Student: The target is the YraN family protein from Balneatrix alpica, with this sequence: MHAFWRGRSGEDRALAFLQQRGWKLLGRNLRLADGELDLVMLDGQTLVFIEVKLRQQQALVDPASAVDARKQQRLRHAAQAFLQANPKWQQHFCRFDVVCVTETNQQFHYQLLSNAFS

The starting binder is a nanobody: QVQLVESGGGLVRTGGSLRLSCAASGSTSGIPEMKWYRQAPGLQREWIATIDNKGRPVYASSVEGRFTGSRENEETVYLYLNNLEPEDTAVYYCEVFDVDTEEDYWGQGTQVTVSS

Computed backbone of the complex, before any changes:
């Protein structure tokens, strides 16, 4: 079975990776404004919007190229809409992270890019 | 205030199966995300599964493929434990994080013992 790592499975693995680190899930696959938030989680008191990237081989991901500028803007619009719909979170610090999930030799590797863009 | 009650634990032989349940009662602001943890003697509590408000499960790598989570209704989730091994022996807990109050609620736990 060498097909693409399935989107559903890849996101599930990213979520498991973050939950093992103690992060709390607030929402997933939220379509808001002109974008979609893959995962919205709480890391301690910080609200984190997470984009999940699936890769077929292990390589370091350059943070500058993780999410292009158009996608960044759609994610900002979606995050803004999330905060408008959920005012309690407006008092929390926010950031955008990227989790890269790579399958190599049927093993999974994770790279967390904190504060990938603002 | 949320109260959680786990049940379904017991003694089972290696390779056996059990079904755990977690029932939530009290006030929440919606269908809660419910998590399963386990704690073996002398070890730290380990997250093993999450069942979200839509019934979608996510598993830790240590149990993936052997354990299956499902949501029965707004208040109750199950965890099916299959192909159990002695290292699965632990107290199994469910947990709810109330997004509005930012408080964690835990059940009392249910003991699972896997004998060879």
């Amino acid at each position: 079975m060498h097909a693409f790592w399935r989107g559903r499975s890849g996101e599930d693995r990213a979520l498991a990776f973050l939950q093992q680190r103690g992060w709390k899930l607030l929402g997933r696959n939220l379509r808001l404004a002109d974008g979609e938030l893959d995962l919205v989680m709480l890391d301690g008191q910080t609200l984190v919007f997470i984009e999940v990237k699936l890769r077929q081989q292990q390589a370091l991901v350059d943070p500058a190229s993780a999410v292009d500028a158009r996608k960044q803007q759609r994610l900002r619009h979606a995050a803004q809409a999330f905060l408008q719909a959920n005012p309690k979170w407006q008092q929390h610090f926010c950031r955008f992270d990227v989790v890269c999930v790579t399958e190599t030799n049927q093993q999974f590797h994770y790279q967390l890019l904190s504060n990938a863009f603002s | 205030q949320v109260q959680l009650v786990e049940s379904g634990g017991g003694l089972v032989r290696t390779g056996g199966s059990l079904r755990l349940s977690c029932a939530a009662s009290g006030s929440t602001s919606g269908i809660p995300e419910m998590k399963w943890y386990r704690q073996a003697p002398g070890l730290q509590r380990e997250w093993i599964a999450t069942i979200d408000n839509k019934g979608r499960p996510v598993y830790a790598s240590s149990v993936e493929g052997r354990f299956t989570g499902s949501r029965e209704n707004e208040e109750t989730v199950y965890l099916y434990l299959n192909n159990l091994e002695p290292e699965d022996t632990a107290v199994y807990y469910c947990e709810v994080f109330d997004v509005d109050t930012e408080e964690d609620y835990w059940g009392q736990g249910t003991q699972v013992t896997v004998s060879s």

Tutor: All structures and binding outcomes here are predictions from computed models, not measurements.

Student: What does Y59K do? The binder's Tyr59, in CDR2, only grazes the target's Ala16.

Tutor: Predicted binding is reduced, so the starting design remains the parent sequence. The variant cannot be placed reliably on the target, and so faint an original contact doesn't explain the loss.

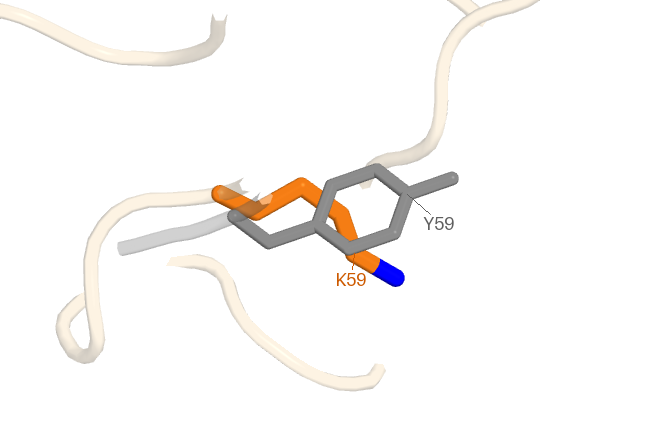
The Y59K site, with the old side chain gray and the new one orange; target residues, blue in close-ups, are too distant to appear here. Only one of the repeated predictions is pictured each time, with dashes for its possible hydrogen bonds; some don't hold up in repeat predictions, and the text doesn't count them.

Student: And D52E? Asp52, also in CDR2, just reaches the target's Arg28.

Tutor: Predicted affinity is much higher, and this becomes the parent sequence. Glu52 forms a salt bridge with Arg28 and lies against both it and target Leu25, plausibly thanks to its extra methylene. Binder Glu33 gains a hydrogen bond to the Leu25 backbone, and binder Lys35 bonds to target Gln19 and the Trp23 backbone. The binder's Arg56 and Asp100 lose contacts, so the benefit may involve a wider adjustment.

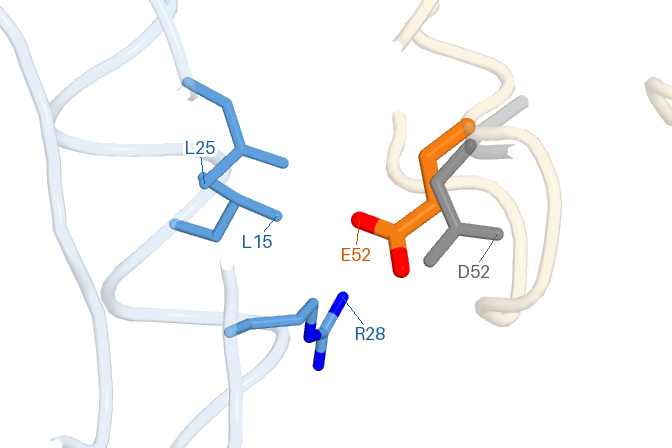
D52E beside target Leu15, Leu25 and Arg28.

Student: What about T50Y, V58N and Y59A together in CDR2? Thr50 hydrogen-bonds to target Gln19, Val58 rests on target Asp12 and Leu15, and Tyr59 brushes target Ala16.

Tutor: The predicted effect is strongly negative, and the parent sequence stays. No dependable bound arrangement emerges. A bulky tyrosine might crowd Gln19, and a polar asparagine may suit Leu15 poorly, but the substitutions can't be judged separately.

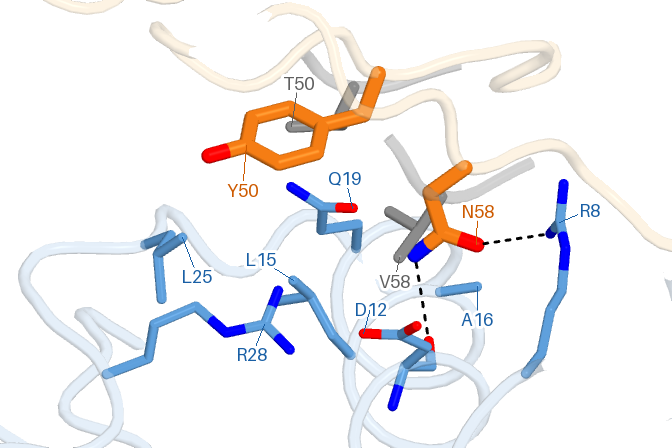
V58N and T50Y, with target residues including Asp12, Leu15 and Gln19.

Student: In CDR1, Pro32 has only slight contact with target Leu25. How does P32I fare?

Tutor: Predicted binding is improved, and Ile32 is carried forward. It settles against target Leu26, suggesting that a larger aliphatic side chain reaches nonpolar surface that proline leaves uncovered.

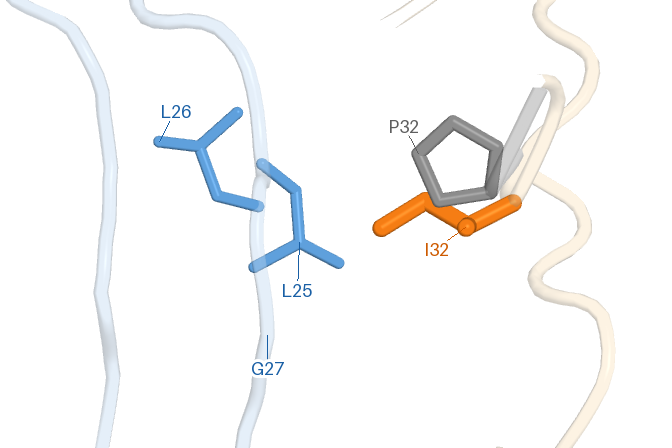
P32I near target Leu25, Leu26 and Gly27.

Student: What happens with the reversal E52D? Glu52 currently touches target Leu25 and pairs with target Arg28.

Tutor: Predicted binding is essentially unchanged, and the parent sequence keeps Glu52. Asp52 hardly reaches Arg28, while binder Arg56 loses a salt bridge with target Asp12 and sits near Arg28. The contacts don't explain why this costs so little after the earlier large gain; glutamate's advantage may depend on the surrounding sequence.

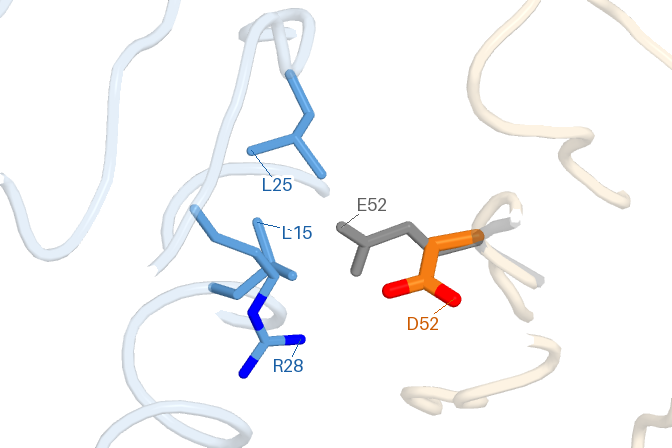
E52D with target Leu15, Leu25 and Arg28.

Student: Suppose a variant combines I31F, I32A and E102L. Ile31 has no stable contact, and Ile32 leans on target Leu26. In CDR3, Glu102 meets the target through a salt bridge to Lys88, contact with Trp89 and a hydrogen bond to His92.

Tutor: Predicted affinity is much lower, so none is kept. Phe31 finds no steady partner, and Ala32 only skims target Leu25. Leu102 still touches Trp89 but cannot make the polar bonds, although binder Asp100 picks up a salt bridge to Lys88. The losses at 32 and 102 could both contribute.

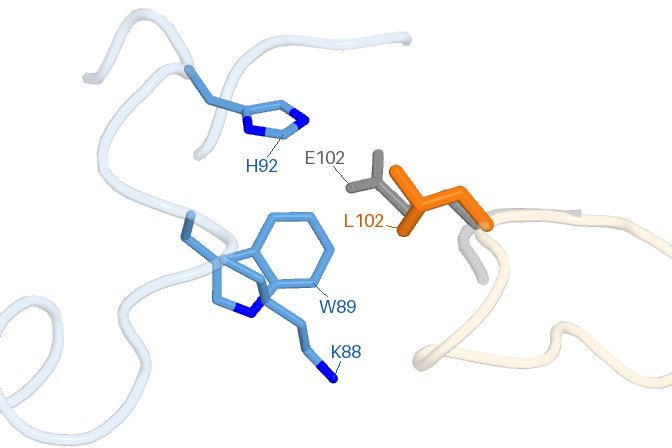
E102L among target Lys88, Trp89 and His92.

Student: And E52D paired with R56F? Glu52 engages target Leu25 and Arg28, while Arg56 in CDR2 bridges to target Asp12, near the similarly charged target Arg8.

Tutor: The predicted effect is negative, leaving the parent sequence in place. Asp52 holds no lasting contact, and Phe56 lies against Asp12 with no charge to offer. Since E52D alone is about neutral, the cost probably comes from phenylalanine or from removing the salt bridges together.

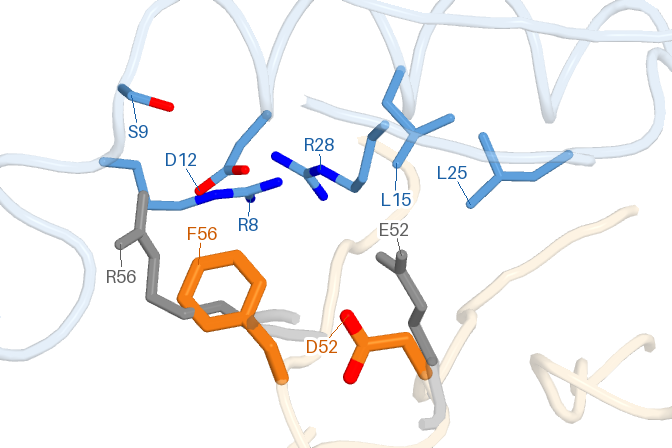
R56F and E52D, with target residues including Arg8, Asp12 and Arg28.

Student: Glu33 in CDR1 sits against target Leu25 and hydrogen-bonds to its backbone and to target Gln19. What does E33W give?

Tutor: Reduced predicted binding, so Glu33 stays. Trp33 keeps the backbone bond and covers target Lys24 and Leu25, but the Gln19 bond is gone. Binder Glu95 also loses its salt bridge with Lys24, and binder Val58 its contact with target Asp12. The added bulk apparently doesn't repay those losses.

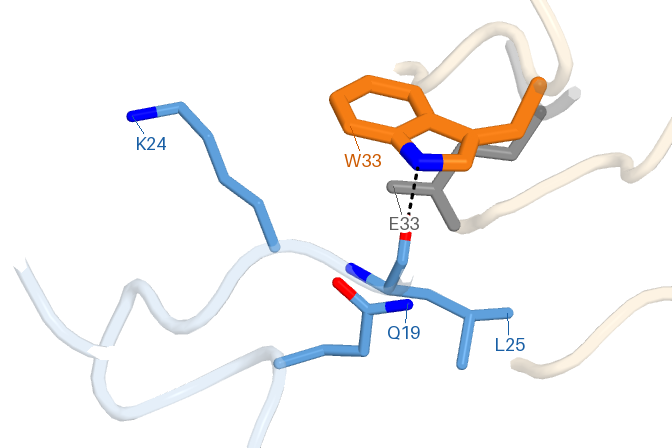
E33W beside target Gln19, Lys24 and Leu25.

Student: How about P57A with D100N? Pro57 in CDR2 has no consistent contact, and in the current parent sequence Asp100 in CDR3 has a backbone hydrogen bond with target Lys88.

Tutor: Predicted affinity is higher, and both substitutions join the parent sequence. Ala57 has no regular partner either, and Asn100 only brushes Lys88. Binder Val99 shifts from target Leu26 to Trp89, and binder Arg56 comes against target Arg28 despite their like charges. These contacts offer no clear reason for the gain.

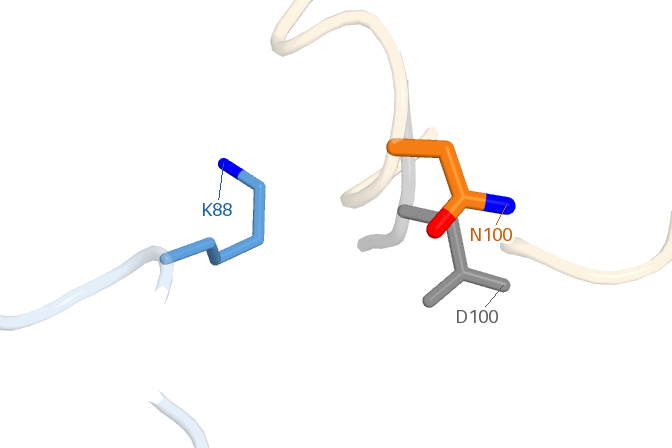
D100N next to target Lys88.

Student: What of T28I, I32L and V99T? Thr28 in CDR1 lacks a steady contact, Ile32 touches target Leu26, and Val99 meets target Trp89 and has a backbone hydrogen bond with target Lys88.

Tutor: The predicted effect is positive, and all three are carried forward. The new residues keep the same contacts, with Ile28 still unengaged. Leucine may fit Leu26 more comfortably, or threonine may suit the polar surroundings of Lys88, but no single substitution can take the credit.

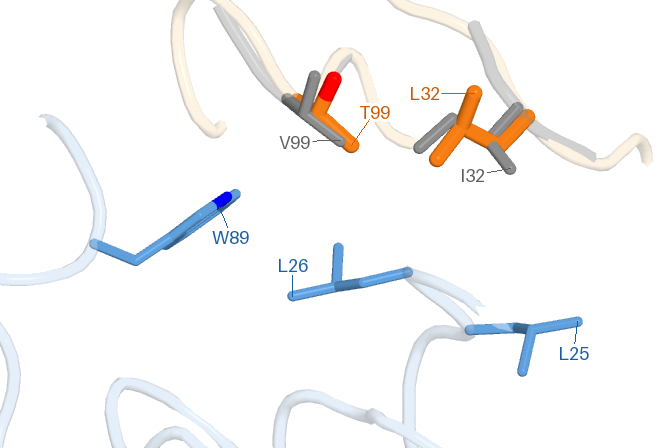
V99T and I32L with target Leu25, Leu26 and Trp89.

Student: Binder Arg56 now pairs with target Asp12, lies against target Arg28 and sits near target Arg8. Does R56K matter?

Tutor: Predicted binding is about unchanged, and Arg56 is retained. Lys56 preserves the Asp12 salt bridge and remains close to Arg28, so it probably offers a similar mix of attraction and repulsion.

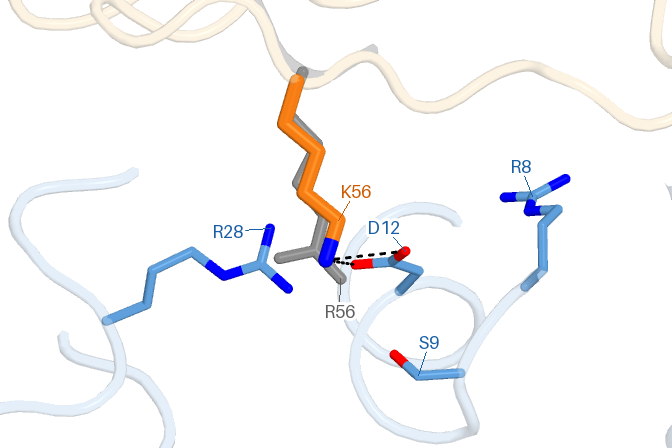
R56K near target Arg8, Ser9, Asp12 and Arg28.

Student: And K35Q in CDR1? Lys35 hydrogen-bonds to the target's Gln19 and Trp23 backbone, close to the positive charge of target Lys24.

Tutor: Predicted binding is sharply reduced, so Lys35 stays. Gln35 makes only glancing contact with Gln19 and Lys24, and a new salt bridge from binder Glu64 to target Arg8 doesn't compensate. Lysine's long reach and donor group seem worth more than relief from the neighboring charge.

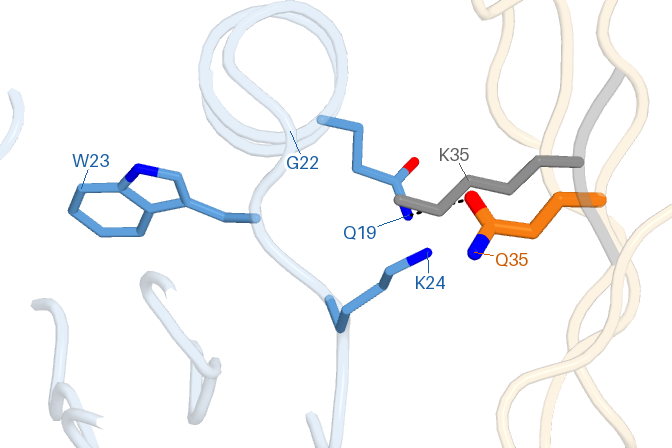
K35Q with target Gln19, Gly22, Trp23 and Lys24.

Student: What about R56Q, which removes the binder's charge beside target Asp12, Arg8 and Arg28?

Tutor: This leaves predicted binding roughly unchanged, and the parent sequence stands. Gln56 merely grazes Arg28. Losing the attraction to Asp12 may be offset by losing the repulsion from the arginines.

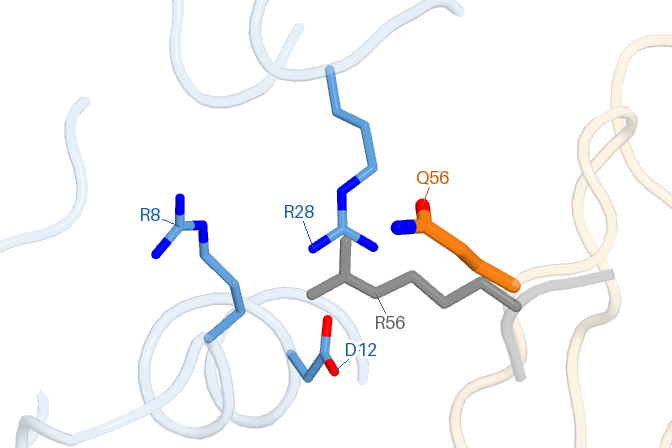
R56Q among target Arg8, Asp12 and Arg28.

Student: Consider K35N, T50P and E52A. Lys35 bonds to target Gln19 and Trp23, Thr50 also bonds to Gln19, and Glu52 contacts target Leu25 and Arg28.

Tutor: Predicted affinity is far lower, and the variant is dropped. Its placement is too uncertain to describe contacts. Shortening residue 35 probably hurts, as with glutamine, while proline and alanine have no polar side chains to bond with, but their shares are unknown.

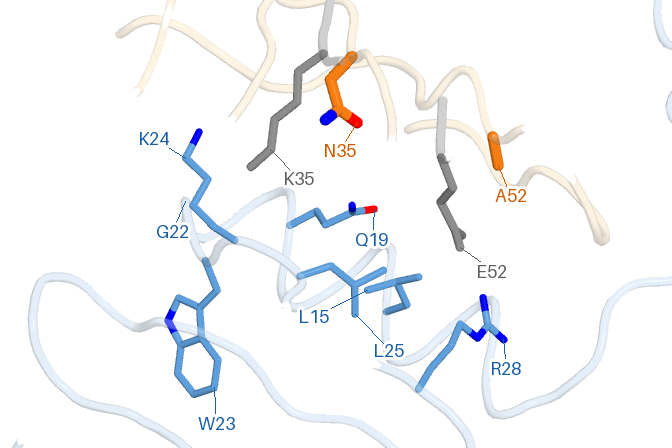
K35N and E52A, with target residues including Gln19, Trp23 and Arg28.

Student: How do R56P and V58I do? Arg56 contacts target Asp12 and Arg28, and Val58 nestles against the target's helix at Asp12, Leu15 and Ala16.

Tutor: Their predicted effect is strongly negative, so neither is adopted. Pro56 scarcely meets Asp12, and Ile58 keeps only Leu15 and Ala16. Hydrogen bonds from binder Thr50 to target Gln19 and binder Thr99 to target Lys88 disappear. As glutamine is tolerated at 56, proline's backbone constraint or isoleucine's bulk is a likelier cause than the lost charge.

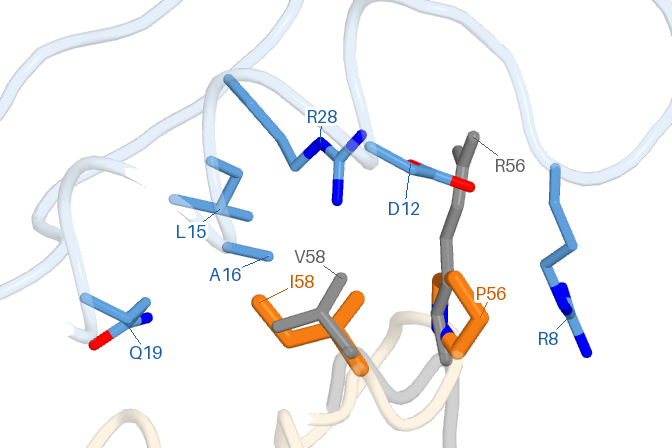
V58I and R56P, with target residues including Asp12, Leu15 and Ala16.

Student: What about L32W, E33Y and N100E? Leu32 rests on target Leu26, Glu33 bonds to target Gln19 and Leu25, and Asn100 lightly touches target Lys88.

Tutor: Predicted binding is greatly reduced, and the parent sequence is kept. Trp32 has no stable contact, Tyr33 lies on Leu25 and Leu26 without glutamate's hydrogen bonds, and Glu100 only skims Lys88. Binder Lys35 loses its hydrogen bonds too. Although binder Trp47 gains a bond to Gln19, and binder Phe97 and Thr99 reach Leu26, the aromatic rings may disrupt the polar network.

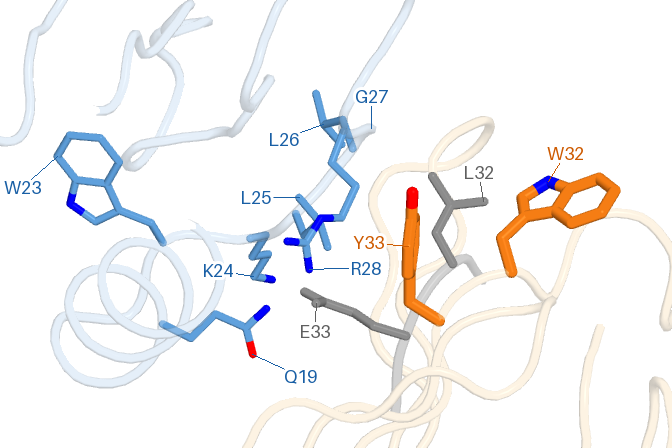
E33Y and L32W, with target residues including Gln19, Leu25 and Leu26.

Student: And E33G, E52Y and V58L? On the target, Gln19 and Leu25 are the partners of binder Glu33, Leu25 and Arg28 of binder Glu52, and Asp12, Leu15 and Ala16 of binder Val58.

Tutor: Predicted affinity is much lower, so these are discarded. No trustworthy binding geometry results. Glycine removes a bonding side chain, and tyrosine and leucine may crowd their sites, but any of them could be responsible.

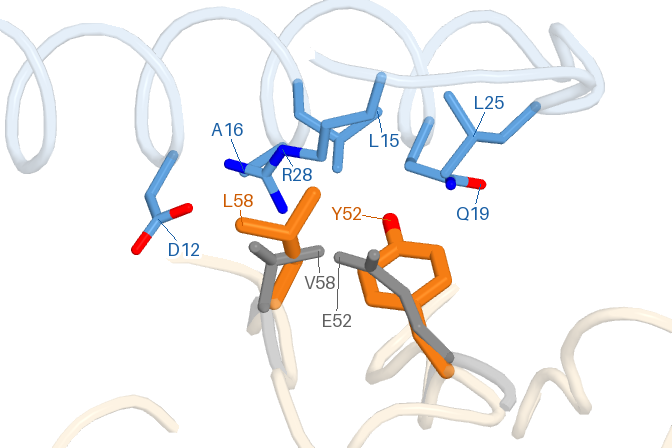
V58L and E52Y overlaid on the parent sequence's pose, with target residues including Leu15, Leu25 and Arg28.

Student: What does E33D do alone, given Glu33's hydrogen bonds to the target's Gln19 and Leu25 backbone?

Tutor: The predicted effect is strongly negative, and Glu33 is kept. Asp33 hardly reaches Leu25, and binder Lys35 again loses its hydrogen bonds, though binder Thr99 gains contact with target Leu26. The charge is the same, so length likely matters: glutamate may both reach the target and help position Lys35.

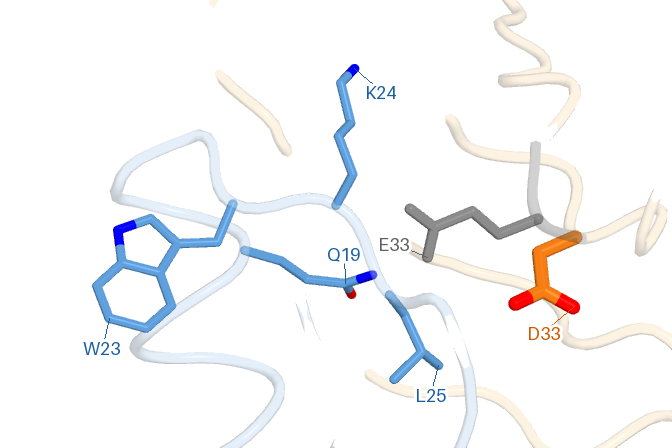
E33D beside target Gln19, Trp23, Lys24 and Leu25.

Student: Which design comes out best overall?

Tutor: The one carrying T28I, P32L, D52E, P57A, V99T and D100N, whose predicted binding is greatly improved over the start, with a confidently modelled interface: QVQLVESGGGLVRTGGSLRLSCAASGSISGILEMKWYRQAPGLQREWIATIENKGRAVYASSVEGRFTGSRENEETVYLYLNNLEPEDTAVYYCEVFDTNTEEDYWGQGTQVTVSS

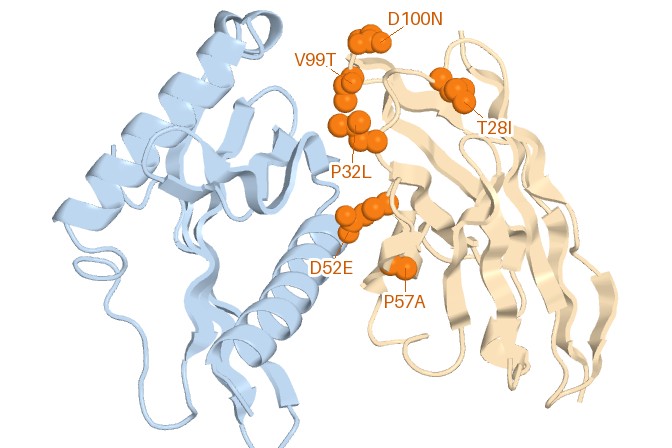
The whole final complex, with the target pale blue, the binder pale orange and side chains that differ from the start as orange spheres.

Student: So what does this target want from a binder?

Tutor: The predictions most clearly favor long polar side chains at binder positions 33 and 35: glutamate and lysine, bonding to the target's Gln19 and the backbone of Leu25 and Trp23. Binder Thr50 joins that network. Glutamate is favored at 52, facing target Arg28, though its advantage varies with the background. An aliphatic residue at 32 suits target Leu26, while 56 accepts arginine, lysine or glutamine.

Binder Val58 fits the target's helix, and binder Glu102 and Thr99 meet target Lys88 and Trp89, but these positions change only in combinations, so their preferences are less certain. The modelled interface also includes binder Trp47 against the helix, Phe97 against target Lys24 and Leu42, and salt bridges from binder Glu95 and Asp104 to Lys24 and from binder Glu64 to target Arg13. None of those is tested by substitution.

The predictions argue against shortening residue 33 or 35, putting an aromatic ring at 33, or placing lysine at 59. More tentatively, they disfavor combinations that bring proline or extra bulk to the CDR2 contact positions.